# Tuning an antibody Fv against an Actinomadura DNA binding domain-containing protein

The target is a DNA binding domain-containing protein from Actinomadura.

Target sequence: MPDHLDVPASMRMFTVEEAMSLLKLGRNTIFEEIRARRLRSVKRGRSRRIPGSAIAEYIALLEHETEVAA

Starting Fv, with heavy (H:) and light (L:) chains each numbered sequentially: VH: EVQLVESGGGLVQPGGSLRLSCAASGFTDSDDDYHWVRQAPGKGLEWVAGINPSSGTTYYADSVKGRFTISADTSKNTAYLQMNSLRAEDTAVYYCARVSFSSLPIFSYWGQGTLVTVSS VL: DIQMTQSPSSLSASVGDRVTITCRASQDISKFLAWYQQKPGKAPKLLISWAVILESGVPSRFSGSGSGTDFTLTISSLQPEDFATYYCQQFFTNSWTFGQGTKVEIK

Co-folded model of the target and the binder:
């Protein structure tokens, strides 16, 4: 994989652990959101990666849900 | 305790050189990126340079490209900024900053800065 | 480079006021924006990442909003310790530009 400094942040790939830290969520929650197709991920062999654009999309989804919650 | 300590600032004439150091301690991941961010007196923040210590990949702002060189020595947990051909507009407090948990330059940790004054 | 323009450049407010600071990017940067607070003589401190995520230890009176080109930092009830200059910063491209800052003064 290219070095993270060499690519735009939206195209960068993050580990589950990195996503946990960035989103301030637990591991179980991350996997629940992936299974629900709310957090997009890519699996390469045994490795799962979360694109930067997926993190941004997920945050926007949460904001929308807060705005329309009832 | 996580800490970043900058050193090497001082007074230098235009055209001169200085080497800044940023010593890191208490970090669990020695491969986290180092960055330099500067602030001219009374002005805002300006990103200057960054390095990924494990890959050696470096990035520079256009304003310093060709004059400044960032480097890192992971065995010493230290990053360096070699500043050559200094100009008056390089006068600033230079902060060392590090990212948290990822390679994105979201600067979670900052040193207290070292002053560089470029004046005749 | 992506230009980041903050407004206002400075403001004065009383303790308890709601304060709003805006940041505009010259192109769509999605959620790739951070906010920093800097008190005089001190290094900057990260407040908010990804436009909206509050850093640990940051008081809940701080909040961020926005996506794309227009972003807002809000302090819901200004406190004396909030006297500082605030900067936005994009991390969408490798130039990582900061806004010019907004100085908040307490009356």
């Amino acid at each position: 994989m290219p070095d993270h400094l060499d690519v735009p942040a939206s195209m960068r790939m993050f580990t589950v652990e990195e996503a946990m830290s960035l989103l301030k969520l637990g591991r179980n929650t991350i996997f629940e959101e992936i299974r629900a197709r709310r957090l997009r991920s890519v699996k390469r062999g045994r490795s799962r990666r979360i694109p930067g654009s997926a993190i941004a999309e997920y945050i926007a989804l949460l904001e929308h849900e807060t705005e329309v919650a009832a | 305790e996580v800490q970043l300590v900058e050193s090497g600032g001082g007074l230098v004439q235009p055209g001169g050189s200085l080497r800044l150091s940023c010593a890191a301690s208490g970090f669990t991941d020695s491969d986290d990126d180092y960055h330099w961010v500067r602030q001219a007196p009374g002005k805002g923040l300006e990103w200057v340079a960054g390095i990924n210590p494990s890959s050696g990949t470096t990035y520079y702002a256009d304003s310093v490209k060709g004059r400044f060189t960032i480097s890192a020595d992971t065995s010493k947990n230290t990053a360096y900024l070699q500043m050559n051909s200094l100009r008056a507009e390089d006068t600033a407090v230079y902060y060392c900053a590090r990212v948290s948990f990822s390679s994105l330059p979201i600067f979670s940790y900052w040193g207290q800065g070292t002053l560089v004054t470029v004046s005749s | 480079d992506i230009q980041m323009t903050q407004s206002p450049s400075s403001l004065s407010a009383s303790v308890g006021d709601r304060v709003t600071i805006t940041c505009r990017a010259s192109q769509d940067i999605s959620k790739f924006l951070a906010w920093y607070q800097q008190k005089p003589g001190k290094a900057p401190k990260l407040l908010i990442s990804w436009a909206v995520i509050l850093e640990s230890g940051v008081p809940s009176r701080f909040s961020g909003s926005g996506s794309g080109t227009d972003f807002t930092l809000t302090i819901s009830s200004l406190q004396p310790e909030d006297f500082a200059t605030y900067y936005c910063q994009q991390f969408f491209t490798n130039s990582w530009t900061f806004g010019q800052g907004t100085k908040v003064e307490i009356k």

All structures and outcomes below are computed predictions, and none has been checked by experiment.

## Round 1: L:Ser30Arg and L:Leu54Thr

L:Ser30 in CDR-L1 grazes the target's Ala56, and L:Leu54 in CDR-L2 grazes Lys24 (target residues carry no prefix). Compared with the starting design, the two replacements produce looser predicted binding. The variant has no reliable pose, and neither change can be blamed alone. Both are dropped.

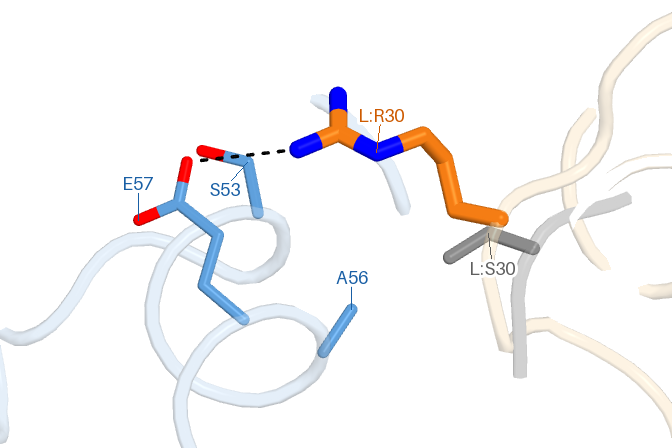
L:Ser30Arg, with the old side chain gray, the new one orange, and target Ser53, Ala56 and Glu57 blue. These views use one predicted model apiece and draw its polar contacts as dashes; only those that persist from model to model count as bonds in the text.

## Round 2: H:Ser102Ala

H:Ser102 in CDR-H3 lightly touches Phe14, Glu18 and Leu22. The alanine variant is predicted to bind about as tightly as the starting design. It only brushes Glu18, and neighboring H:Ser103 loses contact with His4. The hydroxyl seems dispensable, but with nothing gained, serine stays.

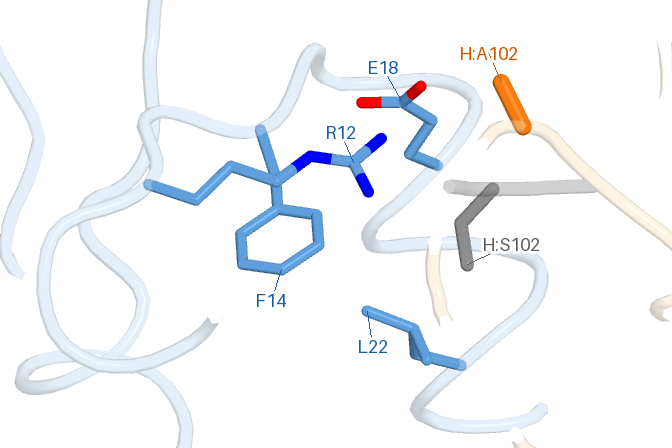
H:Ser102Ala beside target Arg12, Phe14, Glu18 and Leu22.

## Round 3: L:Lys31Arg

L:Lys31 in CDR-L1 lies against Ala56, Ile59 and Ala60 and forms a salt bridge with Glu63. In silico, L:Lys31Arg should lower affinity sharply, so lysine stays. No dependable pose emerges. Positive charge alone appears insufficient, perhaps because arginine's broader tip fits poorly against this helix.

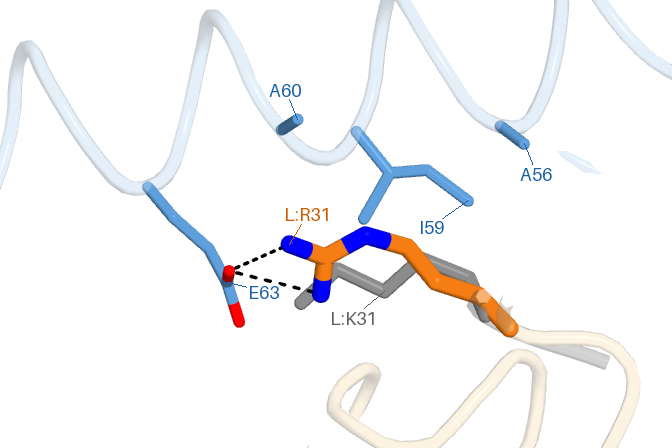
L:Lys31Arg with target Ala56, Ile59, Ala60 and Glu63.

## Round 4: H:Thr58Ala

H:Thr58 in CDR-H2 has no lasting contact with the target. For the alanine variant, predicted affinity holds steady. Alanine makes no stable contact either, and adjacent H:Tyr59 loses its hydrogen bond to the Leu5 backbone at no apparent cost. The replacement is not kept.

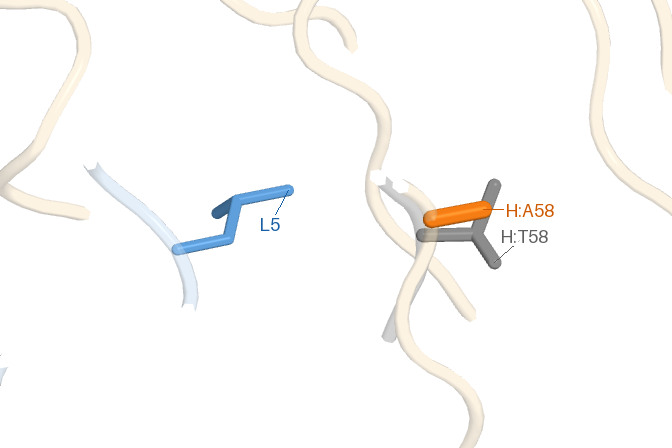
H:Thr58Ala with target Leu5.

## Round 5: L:Asn94Leu

L:Asn94 in CDR-L3 hydrogen-bonds to the Leu5 backbone. The leucine form is modelled to grip the target about as tightly as the starting design. Leucine rests against Asp6 and bonds to it through its own backbone, while H:Asp33 and H:Tyr59 lose their hold on Leu5. Gains and losses plausibly cancel, and asparagine stays.

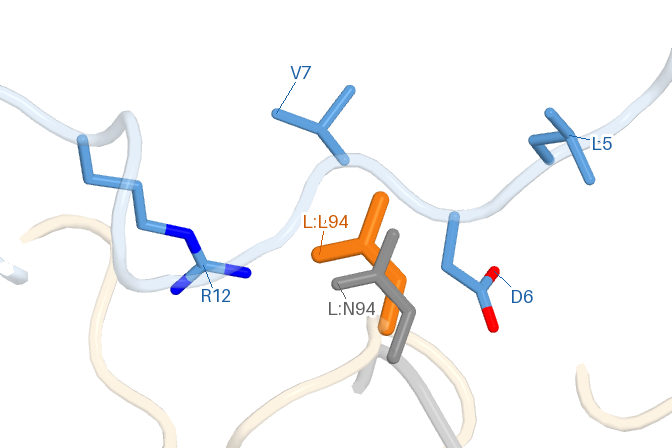
L:Asn94Leu near target Leu5, Asp6, Val7 and Arg12.

## Round 6: L:Phe91Arg

L:Phe91 in CDR-L3 just reaches Ala9. With L:Phe91Arg, the binder is expected to bind far less tightly, and the change is discarded. There is no trustworthy pose to inspect. Losing so slight a contact hardly explains the drop, so the ring may support the surrounding loops.

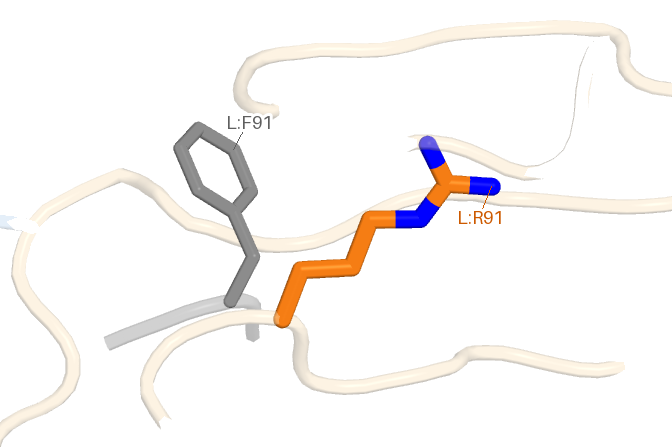
L:Phe91Arg, with no target residue close enough to draw.

## Round 7: H:Asp33Tyr and L:Phe92Trp

H:Asp33 in CDR-H1 hydrogen-bonds to His4 and lies against His4 and Leu5, while L:Phe92 in CDR-L3 skims Pro8, Ala9 and Ser10. Together the replacements produce tighter predicted binding, making this the best design so far.

H:Tyr33 now hydrogen-bonds to Asp6, as do H:Asn52 and H:Ser55. L:Trp92 sits against Ser10 and bonds to it through its own backbone. Meanwhile, H:Tyr59 releases Leu5 and H:Ser103 releases His4. Removing a negative charge may let the heavy chain close around acidic Asp6, though this round cannot separate the two replacements.

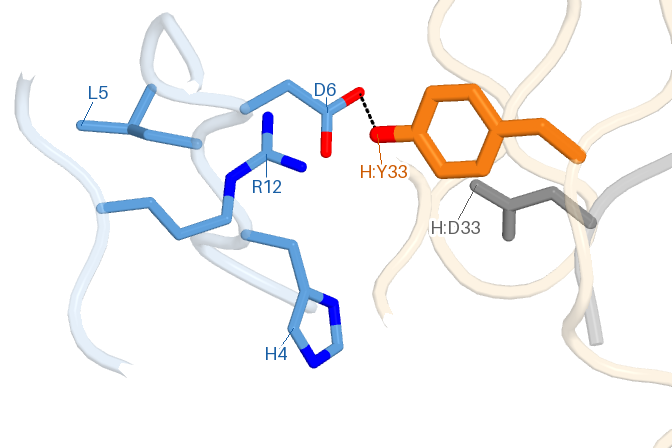
H:Asp33Tyr with target His4, Leu5, Asp6 and Arg12.

## Round 8: H:Ser102Thr

H:Ser102 now only brushes Glu18. The threonine variant is predicted to bind about as tightly as the best design so far. Threonine settles against Glu18 and Leu22, and H:Tyr59 and L:Asn94 regain Leu5 contacts, but H:Tyr33 and H:Asn52 lose their bonds to Asp6. This looks like an even trade, and serine stays.

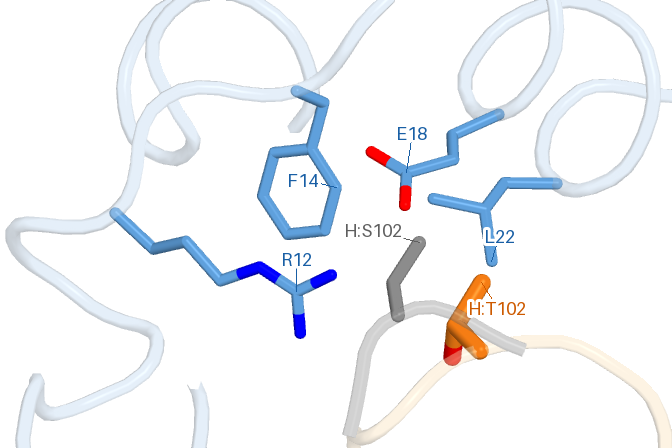
H:Ser102Thr beside target Arg12, Phe14, Glu18 and Leu22.

## Round 9: L:Ile53Arg

L:Ile53 in CDR-L2 nestles against Leu23, Lys24 and Ile59. In silico, arginine here should greatly lower affinity, so isoleucine is retained. The variant cannot be placed reliably. Arginine probably sacrifices compact nonpolar packing while bringing a positive charge close to Lys24.

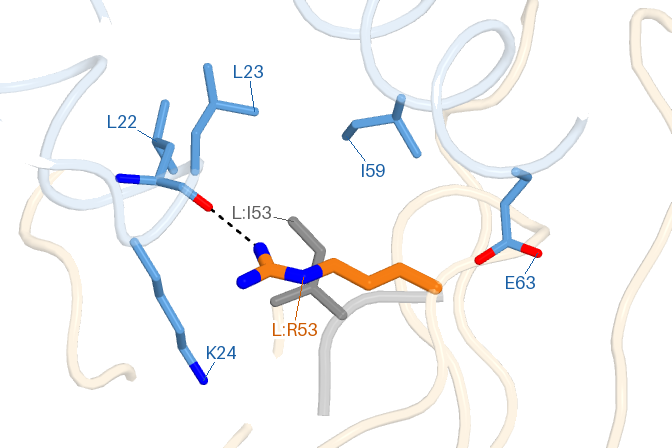
L:Ile53Arg among target Leu22, Leu23, Lys24, Ile59 and Glu63.

## Round 10: L:Asn94Gln

In the best design so far, L:Asn94 leans on Pro8. For the glutamine variant, predicted affinity declines steeply, and the change is dropped. No convincing pose is available to explain why. Leucine is tolerated in round 5, albeit in a different background, so size alone is an unlikely cause.

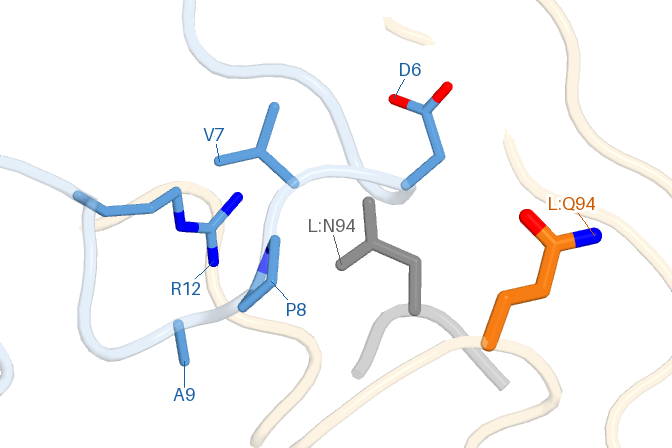
L:Asn94Gln near target Asp6, Val7, Pro8, Ala9 and Arg12.

## Round 11: L:Lys31Asp

L:Lys31 still spans Ala56, Ile59 and Ala60 and pairs with Glu63. The aspartate form is modelled to grip far less tightly and is set aside. Its pose is uncertain, but a short acid would likely lose the packing and repel Glu63. Together with round 3, this suggests that lysine's shape matters alongside its charge.

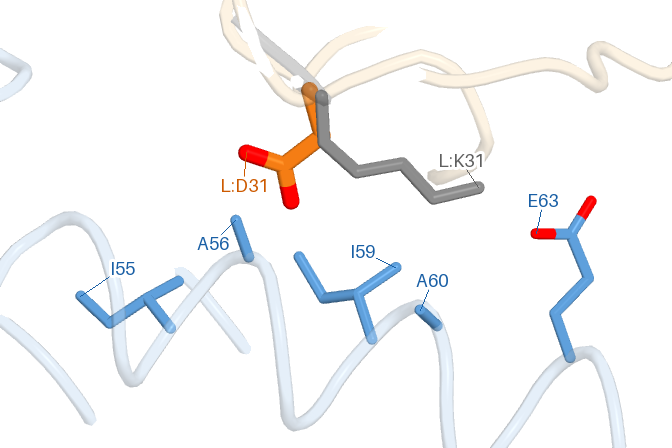
L:Lys31Asp laid onto the earlier design's pose, with target Ala56, Ile59, Ala60 and Glu63.

## Round 12: H:Tyr33Leu

H:Tyr33 hydrogen-bonds to Asp6. With H:Tyr33Leu, the binder is expected to bind more tightly, and this becomes the best design so far. Leucine gives up that bond and rests against Leu5. A nonpolar partner for Leu5 seems more useful than another bond to Asp6, which CDR-H2 already engages.

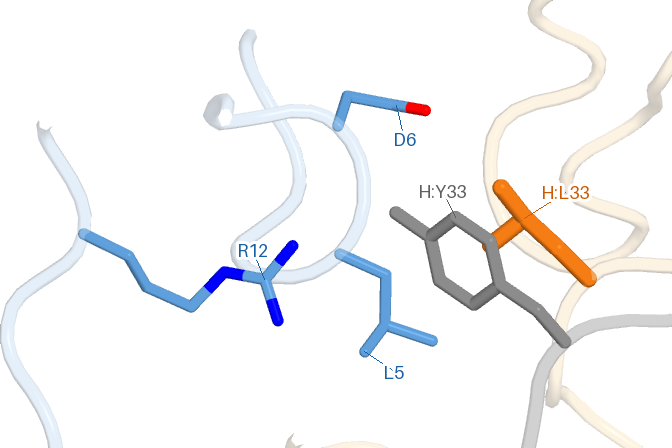
H:Tyr33Leu with target Leu5, Asp6 and Arg12.

## Round 13: L:Trp92Phe

L:Trp92 contacts Ser10 through packing and a backbone hydrogen bond. Restoring phenylalanine produces roughly equivalent predicted binding. Both contacts persist, so the larger ring appears unnecessary, hinting that position 33 drives the gain in round 7. Tryptophan is carried forward, since reverting brings no advantage.

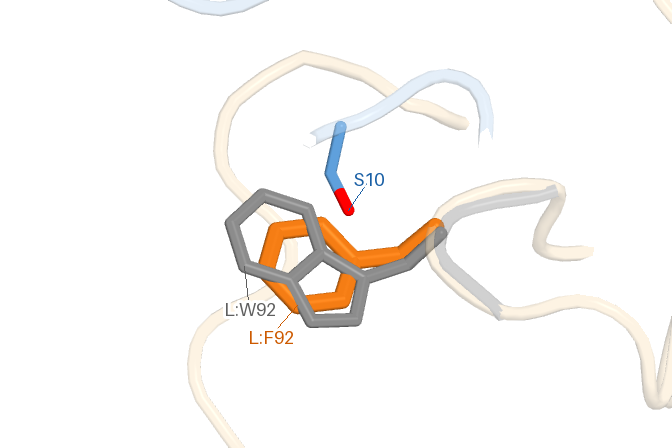
L:Trp92Phe beside target Ser10.

## Round 14: L:Val52Tyr

L:Val52 in CDR-L2 makes only glancing contact with Ile59 and Glu63. The tyrosine variant is predicted to bind more tightly than the best design so far and takes its place. Tyrosine lies along Ile59, Leu62 and Glu63 and hydrogen-bonds to Thr66. Its ring probably covers helix surface beyond valine's reach, with the hydroxyl finding a polar partner at the end.

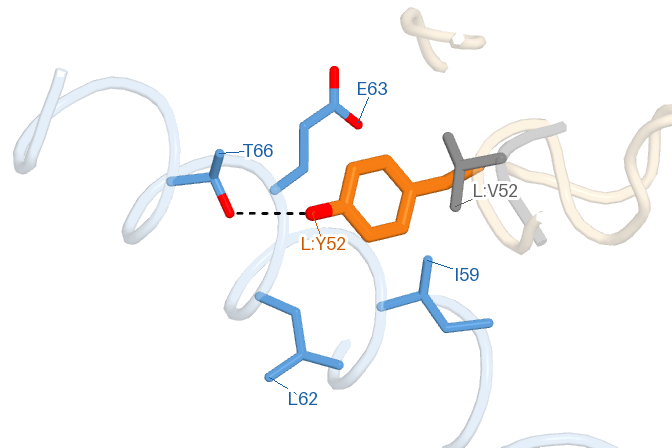
L:Val52Tyr with target Ile59, Leu62, Glu63 and Thr66.

## Round 15: L:Phe91Asn

L:Phe91 now sits against Ala9. In silico, asparagine here should lower affinity severely, so phenylalanine stays. The variant yields no reliable pose. With both a charged and a neutral polar replacement faring badly, this position probably needs hydrophobic bulk.

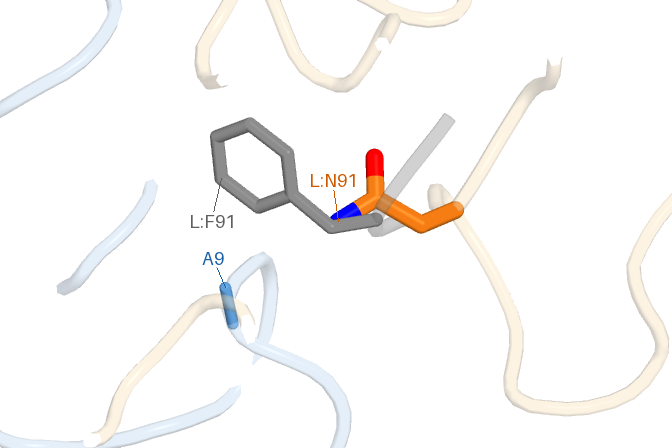
L:Phe91Asn beside target Ala9.

## Round 16: H:Asn52Ser and L:Lys31Ile

H:Asn52 in CDR-H2 hydrogen-bonds to Asp3 and Asp6, while L:Lys31 has its helix packing and Glu63 salt bridge. For the double variant, predicted affinity declines sharply, and neither replacement is kept.

Serine makes no stable contact. Isoleucine still touches Ala56 and Ile59 but loses Ala60 and the salt bridge. Hydrogen bonds from L:Tyr52 to Thr66 and from the L:Gly66 backbone to Glu63 also vanish, as does the contact between L:Phe32 and Gly52. Lost polar anchors likely explain the drop, but each replacement's share is unknown.

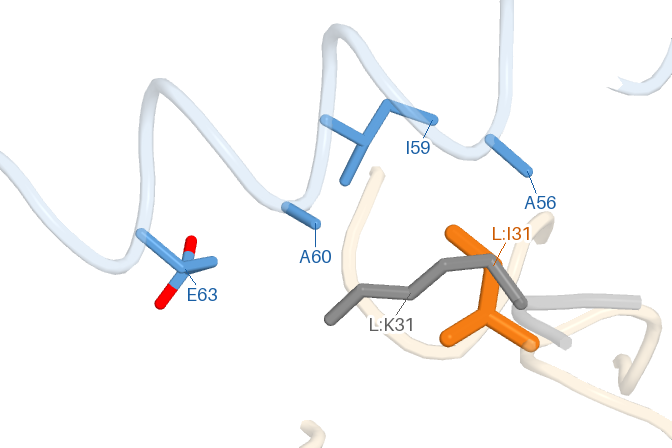
L:Lys31Ile with target Ala56, Ile59, Ala60 and Glu63.

## The resulting design

The best design overall comes from round 14. It differs from the start by H:Asp33Leu, L:Val52Tyr and L:Phe92Trp, and is predicted to bind far more tightly.

Final sequence: VH: EVQLVESGGGLVQPGGSLRLSCAASGFTDSDDLYHWVRQAPGKGLEWVAGINPSSGTTYYADSVKGRFTISADTSKNTAYLQMNSLRAEDTAVYYCARVSFSSLPIFSYWGQGTLVTVSS VL: DIQMTQSPSSLSASVGDRVTITCRASQDISKFLAWYQQKPGKAPKLLISWAYILESGVPSRFSGSGSGTDFTLTISSLQPEDFATYYCQQFWTNSWTFGQGTKVEIK

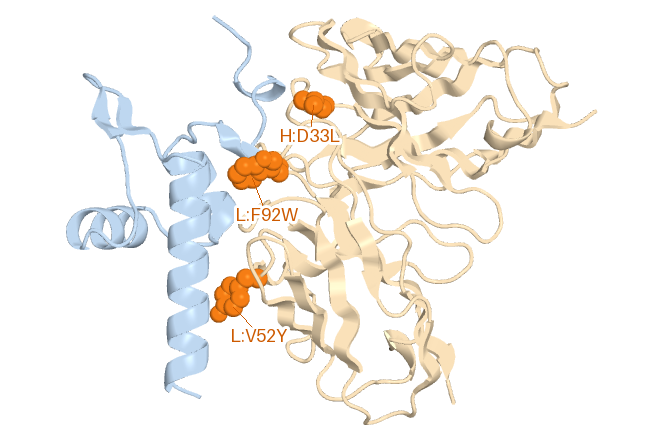
The whole final complex, with the target pale blue, the binder pale orange and side chains that differ from the start as orange spheres.

## What this target wants from a binder

Along the target helix from Ile55 to Thr66, the predictions favor nonpolar coverage with well-placed polar tips. That means lysine at L:31 for Glu63, tyrosine at L:52 reaching Thr66, and hydrophobic L:Ile53 against Ile59. L:Trp50 also covers this surface, though it is never varied.

Near the target's N-terminus, they favor leucine at H:33 against Leu5, and neutral hydrogen-bond donors around Asp3 and Asp6, supplied by H:Asn52, H:Ser55, H:Thr57 and H:Tyr59. Beside Ala9 and Ser10, they favor phenylalanine at L:91 and accept either phenylalanine or tryptophan at L:92. The small replacements tried at H:58 and H:102 make little difference.

The predictions argue against polar side chains at L:91, arginine at L:53, glutamine at L:94, and replacing L:Lys31, even with another positive residue.